Engineer: A tyrosine on one of the target's helices stands out, with binder side chains gathered around it. The target is a HicB family antitoxin from a Caldilineaceae bacterium, possibly a single domain of it.

Target sequence: MNTQPFIYQIRVQGHFGNTLSEWFAPLRVCNEPTGEAALTGLMRDQAELYGVLLKLYNLNFTLIAVQRVATTDEHN

Starting minibinder: SDNESESAEVERLVRRLFRMLLSGDFDEDEIEEILKKIVPIDPEGFERLLKMFEIMMEAFEENPDVDGEMIEFFRALLRIMRKLQ

Here is the predicted structure of the unmutated complex.
Amino acid sequence: MNTQPFIYQIRVQGHFGNTLSEWFAPLRVCNEPTGEAALTGLMRDQAELYGVLLKLYNLNFTLIAVQRVATTDEHN
Amino acid sequence: SDNESESAEVERLVRRLFRMLLSGDFDEDEIEEILKKIVPIDPEGFERLLKMFEIMMEAFEENPDVDGEMIEFFRALLRIMRKLQ
Repeated sequence: MNTQPFIYQIRVQGHFGNTLSEWFAPLRVCNEPTGEAALTGLMRDQAELYGVLLKLYNLNFTLIAVQRVATTDEHN
Repeated sequence: SDNESESAEVERLVRRLFRMLLSGDFDEDEIEEILKKIVPIDPEGFERLLKMFEIMMEAFEENPDVDGEMIEFFRALLRIMRKLQ
């Protein structure tokens, strides 16, 4: 059911510096010890998702995964 | 031609592919024309793009909200890319 707006997690090879991470706001960028990075946030439609993916491609990132994540309101 | 001009051309071509994806205005001849221009300019970028579209199709096949035209677009796109690889 019911579900909810779709939060996506996009994984890429490589890490983001602080300046570049801010360019993807409001997506949350997490650099992982594996050498990957995860961008997480709400995508309101396909155009918004594709815009993020195109931006990552133009910055020469290699995409690893895209996953829809059920919305949870665990943060106050 | 210089590298700046060629890089800008690849960006325009990739953007055009994404616009076709968003609009659903599917044209295999135009897709192949675009991809044939990218390969000689940026073969490494072509490989990254192929991998990106494979991952996108996998994610969208699991998504019940994605319509069949989108899936058919990815099938045609990947078939053409693998031919040009």

Analyst: That is the target's Tyr57, in a site where helices lie beside strands and a loop. Every structure and outcome here is computed, with each edit judged from a predicted interface rather than measured.

Engineer: What does V66M do to the starting design?

Analyst: The binder's Val66, in a loop, has no consistent target contact. With methionine, the modelled interface improves. Met66 only grazes the target's Gln46, which the binder's Met70 now meets, while contacts with the target's Thr62 and Leu53 disappear. The longer side chain may help the loop settle. This variant becomes the best design so far.

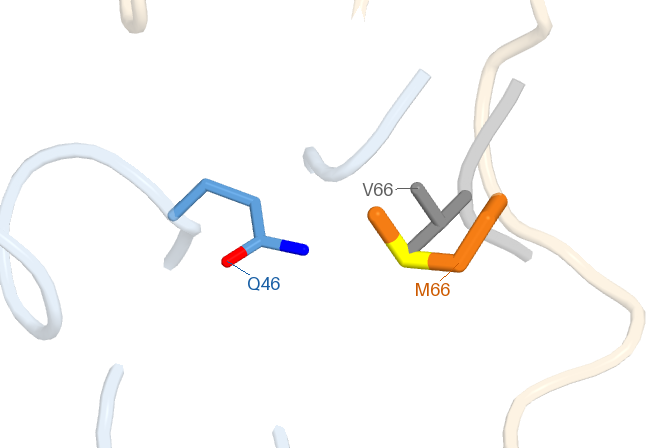
V66M near the target's Gln46, with the old side chain gray, the new one orange and target residues blue. In every panel, a dashed line is a polar contact in that particular model; the discussion ignores those that don't recur across predictions.

Engineer: And E11P, in helix 1?

Analyst: Glu11 rests against the target's Asn58. The prediction is essentially unchanged, so glutamate stays. Proline only brushes Asn58, suggesting that this contact matters little.

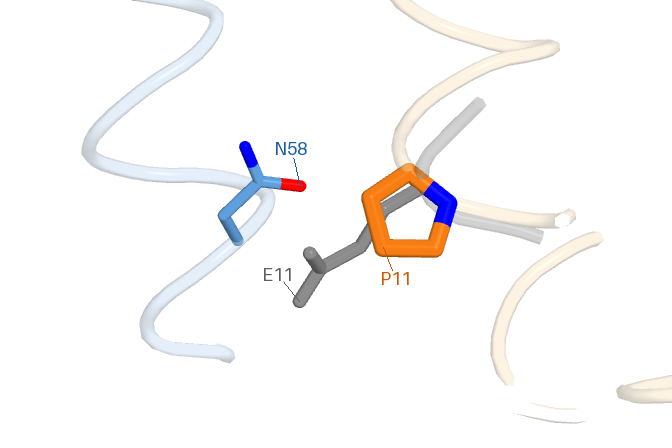
E11P beside the target's Asn58.

Engineer: How does R48I fare, in helix 3?

Analyst: Arg48 lies against the target's Tyr57 and Asn60, hydrogen-bonding to Asn60 and the backbone of Tyr57 and Phe61. The edit is computed to be unfavorable. Isoleucine still touches Tyr57, but its side chain cannot form hydrogen bonds, which probably explains the loss.

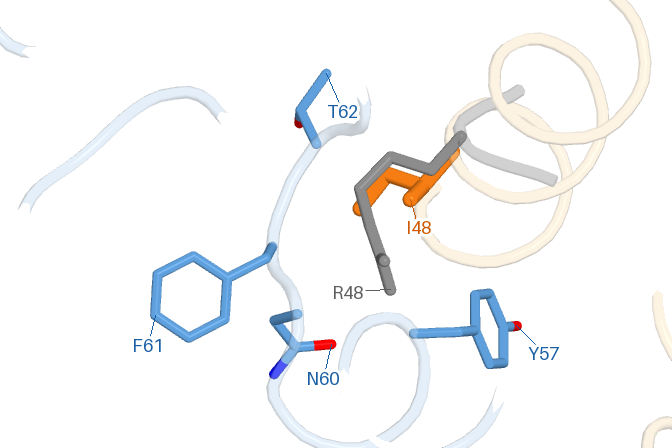
R48I with the target's Tyr57, Asn60, Phe61 and Thr62.

Engineer: What about K51V, a turn along?

Analyst: Lys51 just skims the target's Leu63. The modelled interface holds level, and the edit is not kept. Valine makes equally faint contact, so this position seems peripheral.

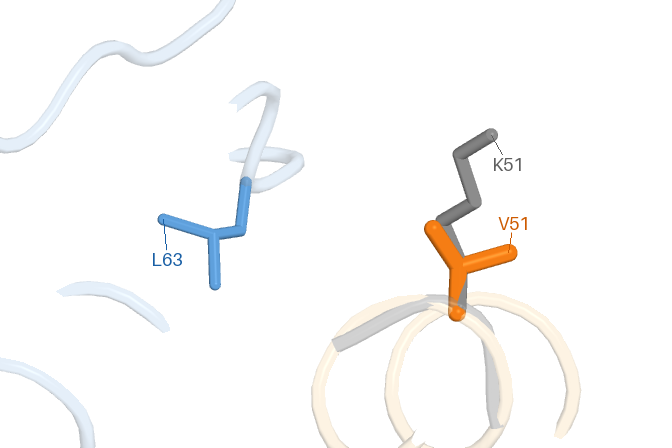
K51V near the target's Leu63.

Engineer: And its neighbor, with M52Q?

Analyst: Met52 sits against the target's Tyr57 and Leu63. The modelled interface deteriorates sharply. No reliable binding arrangement is predicted, so there are no new contacts to read. A polar amide is probably costly to bury among these hydrophobic side chains.

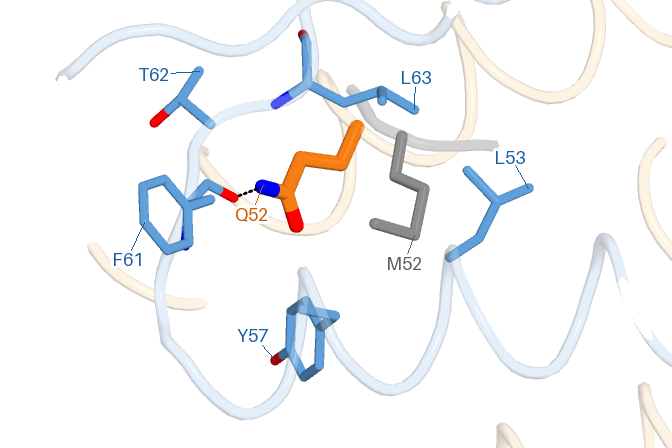
M52Q with the target's Leu53, Tyr57, Phe61, Thr62 and Leu63.

Engineer: What happens with I55Y?

Analyst: Ile55, in helix 3, covers the target's Leu63, Ile64 and Ala65, where a loop becomes a strand. Tyrosine is computed to be strongly unfavorable. The complex cannot be placed with confidence, perhaps because the ring is too large to fit against that stretch.

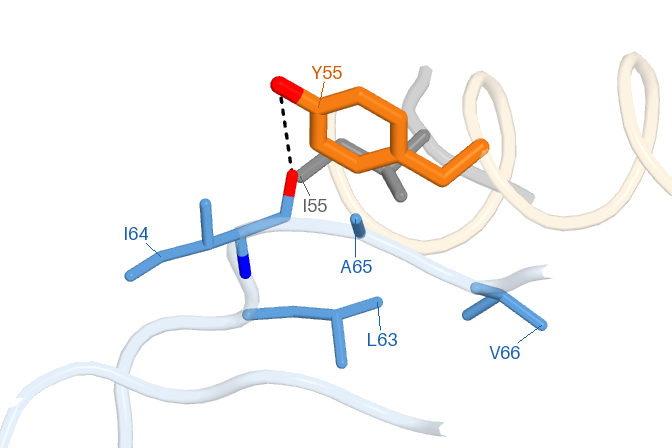
I55Y with the target's Leu63, Ile64, Ala65 and Val66.

Engineer: And F18Y, in helix 1?

Analyst: Phe18 nestles against the target's helical Tyr50 and Leu54. Here the modelled interface deteriorates greatly, leaving the binder's placement uncertain. Only a hydroxyl is added, so I infer that it lacks either room or a hydrogen-bond partner.

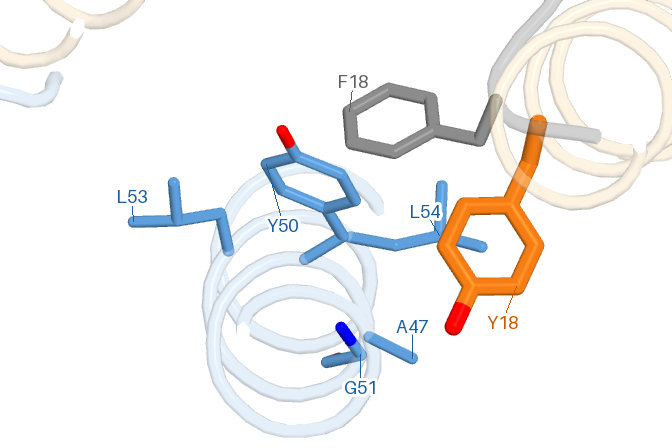
F18Y with the target's Ala47, Tyr50, Gly51, Leu53 and Leu54.

Engineer: What does I55L do?

Analyst: It replaces the isoleucine over the target's Leu63, Ile64 and Ala65 with an isomer, and is computed to be unfavorable. Leucine keeps those contacts and adds the target's Val66, so contacts alone don't explain this. Branching farther from the backbone may put its bulk in an awkward place.

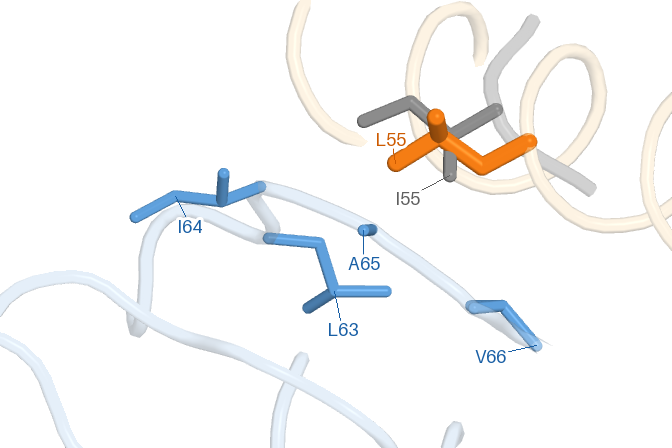
I55L with the target's Leu63, Ile64, Ala65 and Val66.

Engineer: How about F60M, in helix 3?

Analyst: The binder's Phe60 leans on the target's Leu49 and Tyr50. With methionine, the modelled interface deteriorates. Met60 scarcely reaches Tyr50, and the binder's Leu21 and Met70 lose their contacts with the target's Tyr50 and Gln46, respectively. The broad, rigid ring may support the packing around it.

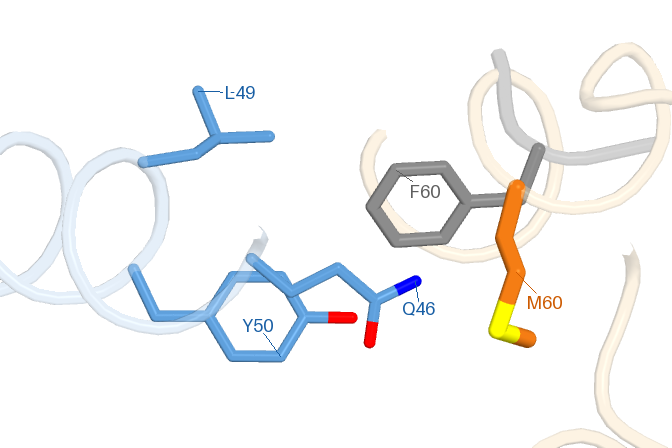
F60M with the target's Gln46, Leu49 and Tyr50.

Engineer: And A59L, next door?

Analyst: Ala59 touches the target's Val66. The edit is computed to be favorable, and this variant becomes the best design so far. Leucine keeps that contact and extends to Tyr8 and Gln67 on the target's strands, probably filling space that alanine leaves empty. Nearby contacts shift: the binder's Met66 gains the target's Arg68, while the binder's Asn63 loses its hydrogen bond to it.

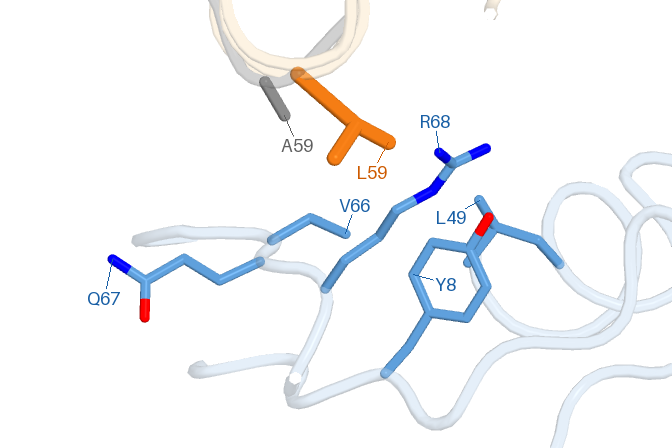
A59L with the target's Tyr8, Leu49, Val66, Gln67 and Arg68.

Engineer: What does L22E do in helix 1?

Analyst: Leu22 contacts the target's Ala47 and Tyr50. The computed outcome is neutral, so leucine remains. Glutamate meets the same residues, perhaps through its carbon stem while its charge stays in water.

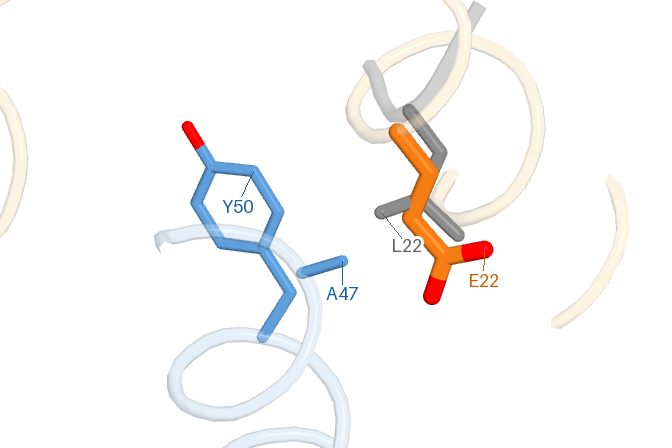
L22E beside the target's Ala47 and Tyr50.

Engineer: And M52L?

Analyst: In the best design so far, Met52 touches the target's Leu53, Tyr57 and Leu63. The modelled interface is about as good with leucine, and methionine stays. Leucine retains only the Leu63 contact. Compared with glutamine, this suggests that hydrophobic character matters more here than exact shape.

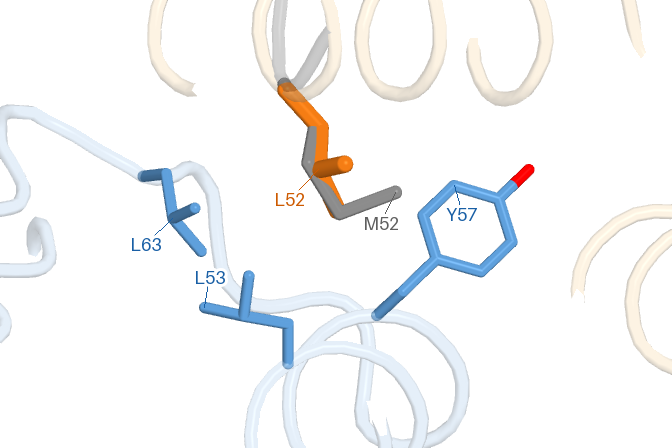
M52L with the target's Leu53, Tyr57 and Leu63.

Engineer: How does R48W fare?

Analyst: Arg48 lies along the target's Tyr57 and Asn60, hydrogen-bonding to Asn60 and the Tyr57 backbone. Tryptophan is computed to be highly unfavorable. It contacts the target's Leu56, Tyr57 and Leu63 and bonds to the Phe61 backbone, but arginine's hydrogen bonds are gone. So is the one from the binder's Gly45 backbone to Tyr57, suggesting that the bulky ring disturbs its surroundings.

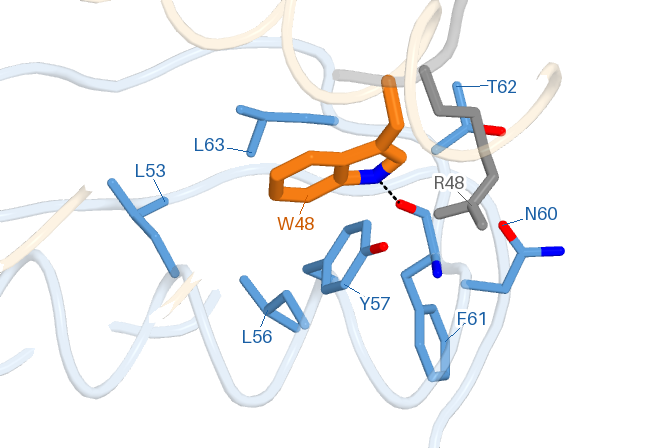
R48W with the target's Leu53, Leu56, Tyr57, Asn60, Phe61, Thr62 and Leu63.

Engineer: What about E11S?

Analyst: Glu11 now only grazes the target's Asn58. Serine leaves the modelled interface much the same and is not adopted. It has no lasting target contact, which fits a position that contributes little.

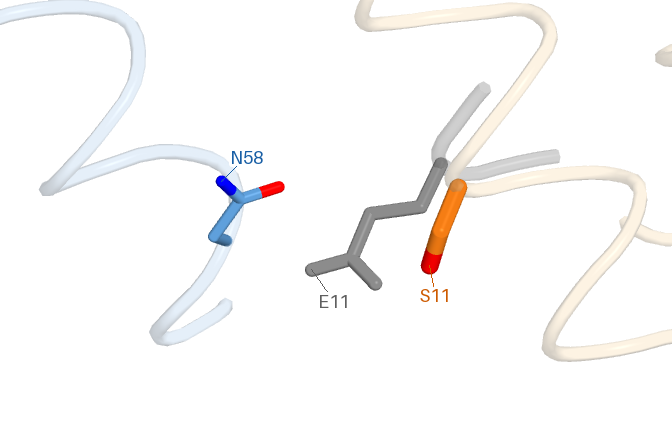
E11S near the target's Asn58.

Engineer: And I55V?

Analyst: Ile55 now spans the target's Leu63, Ile64, Ala65 and Val66. The modelled interface improves, making this variant the best design so far. Valine keeps all those contacts with a smaller side chain. Together with the tyrosine and leucine results, that suggests a tight space suited to a compact residue branched close to the backbone.

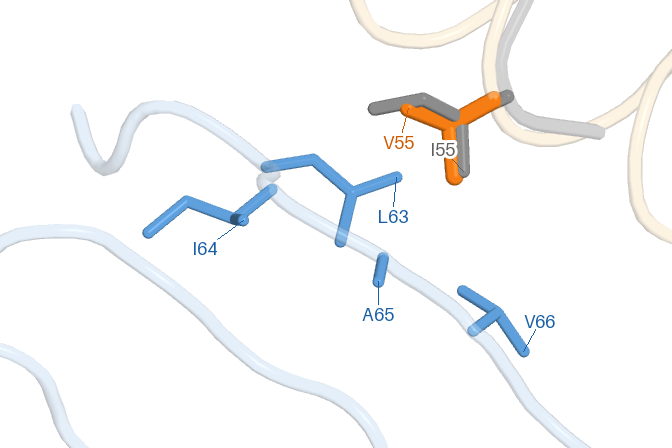
I55V with the target's Leu63, Ile64, Ala65 and Val66.

Engineer: What does E11P do in this background?

Analyst: Glu11 is back against the target's Asn58. The edit makes no appreciable computed difference and is left out. Proline makes only glancing contact. It often disrupts helices, but the prediction shows no clear penalty here.

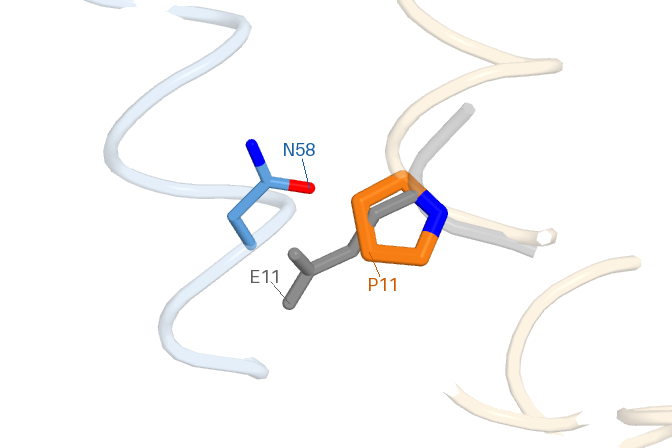
E11P with the target's Asn58.

Engineer: And R48N?

Analyst: Arg48 touches the target's Tyr57, Asn60 and Thr62, with hydrogen bonds to Asn60 and the Tyr57 backbone. The modelled interface deteriorates, so arginine stays. Asparagine bonds to the target's Thr62 and Phe61 backbone instead, and the binder's Glu11 loses contact with the target's Asn58. Like isoleucine and tryptophan, it gives up arginine's bonds to Tyr57 and Asn60, so arginine's long reach and polar tip probably both matter.

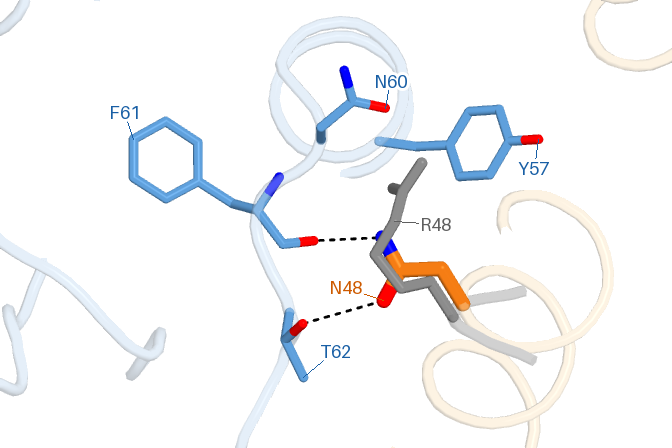
R48N with the target's Tyr57, Asn60, Phe61 and Thr62.

Engineer: Which design is best overall?

Analyst: The one carrying V66M, A59L and I55V. Its modelled interface is far better than the starting design's and is predicted with confidence.

Final sequence: SDNESESAEVERLVRRLFRMLLSGDFDEDEIEEILKKIVPIDPEGFERLLKMFEVMMELFEENPDMDGEMIEFFRALLRIMRKLQ

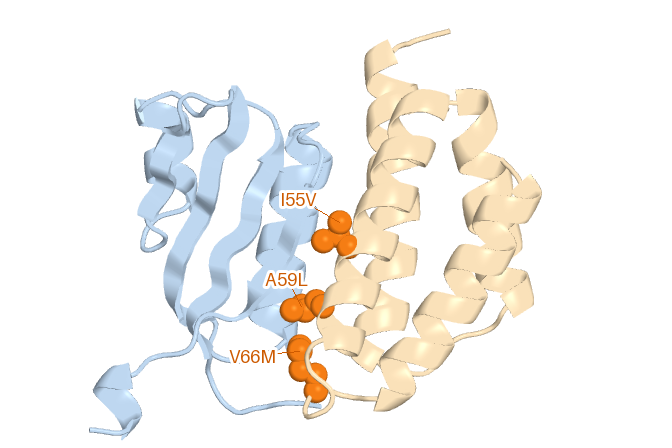
The final complex, with the target pale blue, the binder pale orange and side chains that differ from the start as orange spheres.

Engineer: So what does this target want from a binder?

Analyst: The predictions favor a hydrophobic center with well-placed hydrogen bonds at its edge. On the binder, that means Phe18 against the target's Tyr50 and Leu54, methionine or leucine at 52 against the target's Leu63, and Arg48 bonding to the target's Tyr57 backbone and Asn60. Along the target's strands, they favor compact Val55 and the longer Leu59. The binder's Phe60 and Met66 are also preferred, both ending up beside the target's Gln46. The binder's Asn63 and Asp65 engage the target's Arg68, though no variant edits them.

Binder positions 11, 22 and 51 tolerate the edits tried. The predictions argue against tyrosine at 18, glutamine at 52, leucine or tyrosine at 55, methionine at 60, and isoleucine, tryptophan or asparagine in place of Arg48.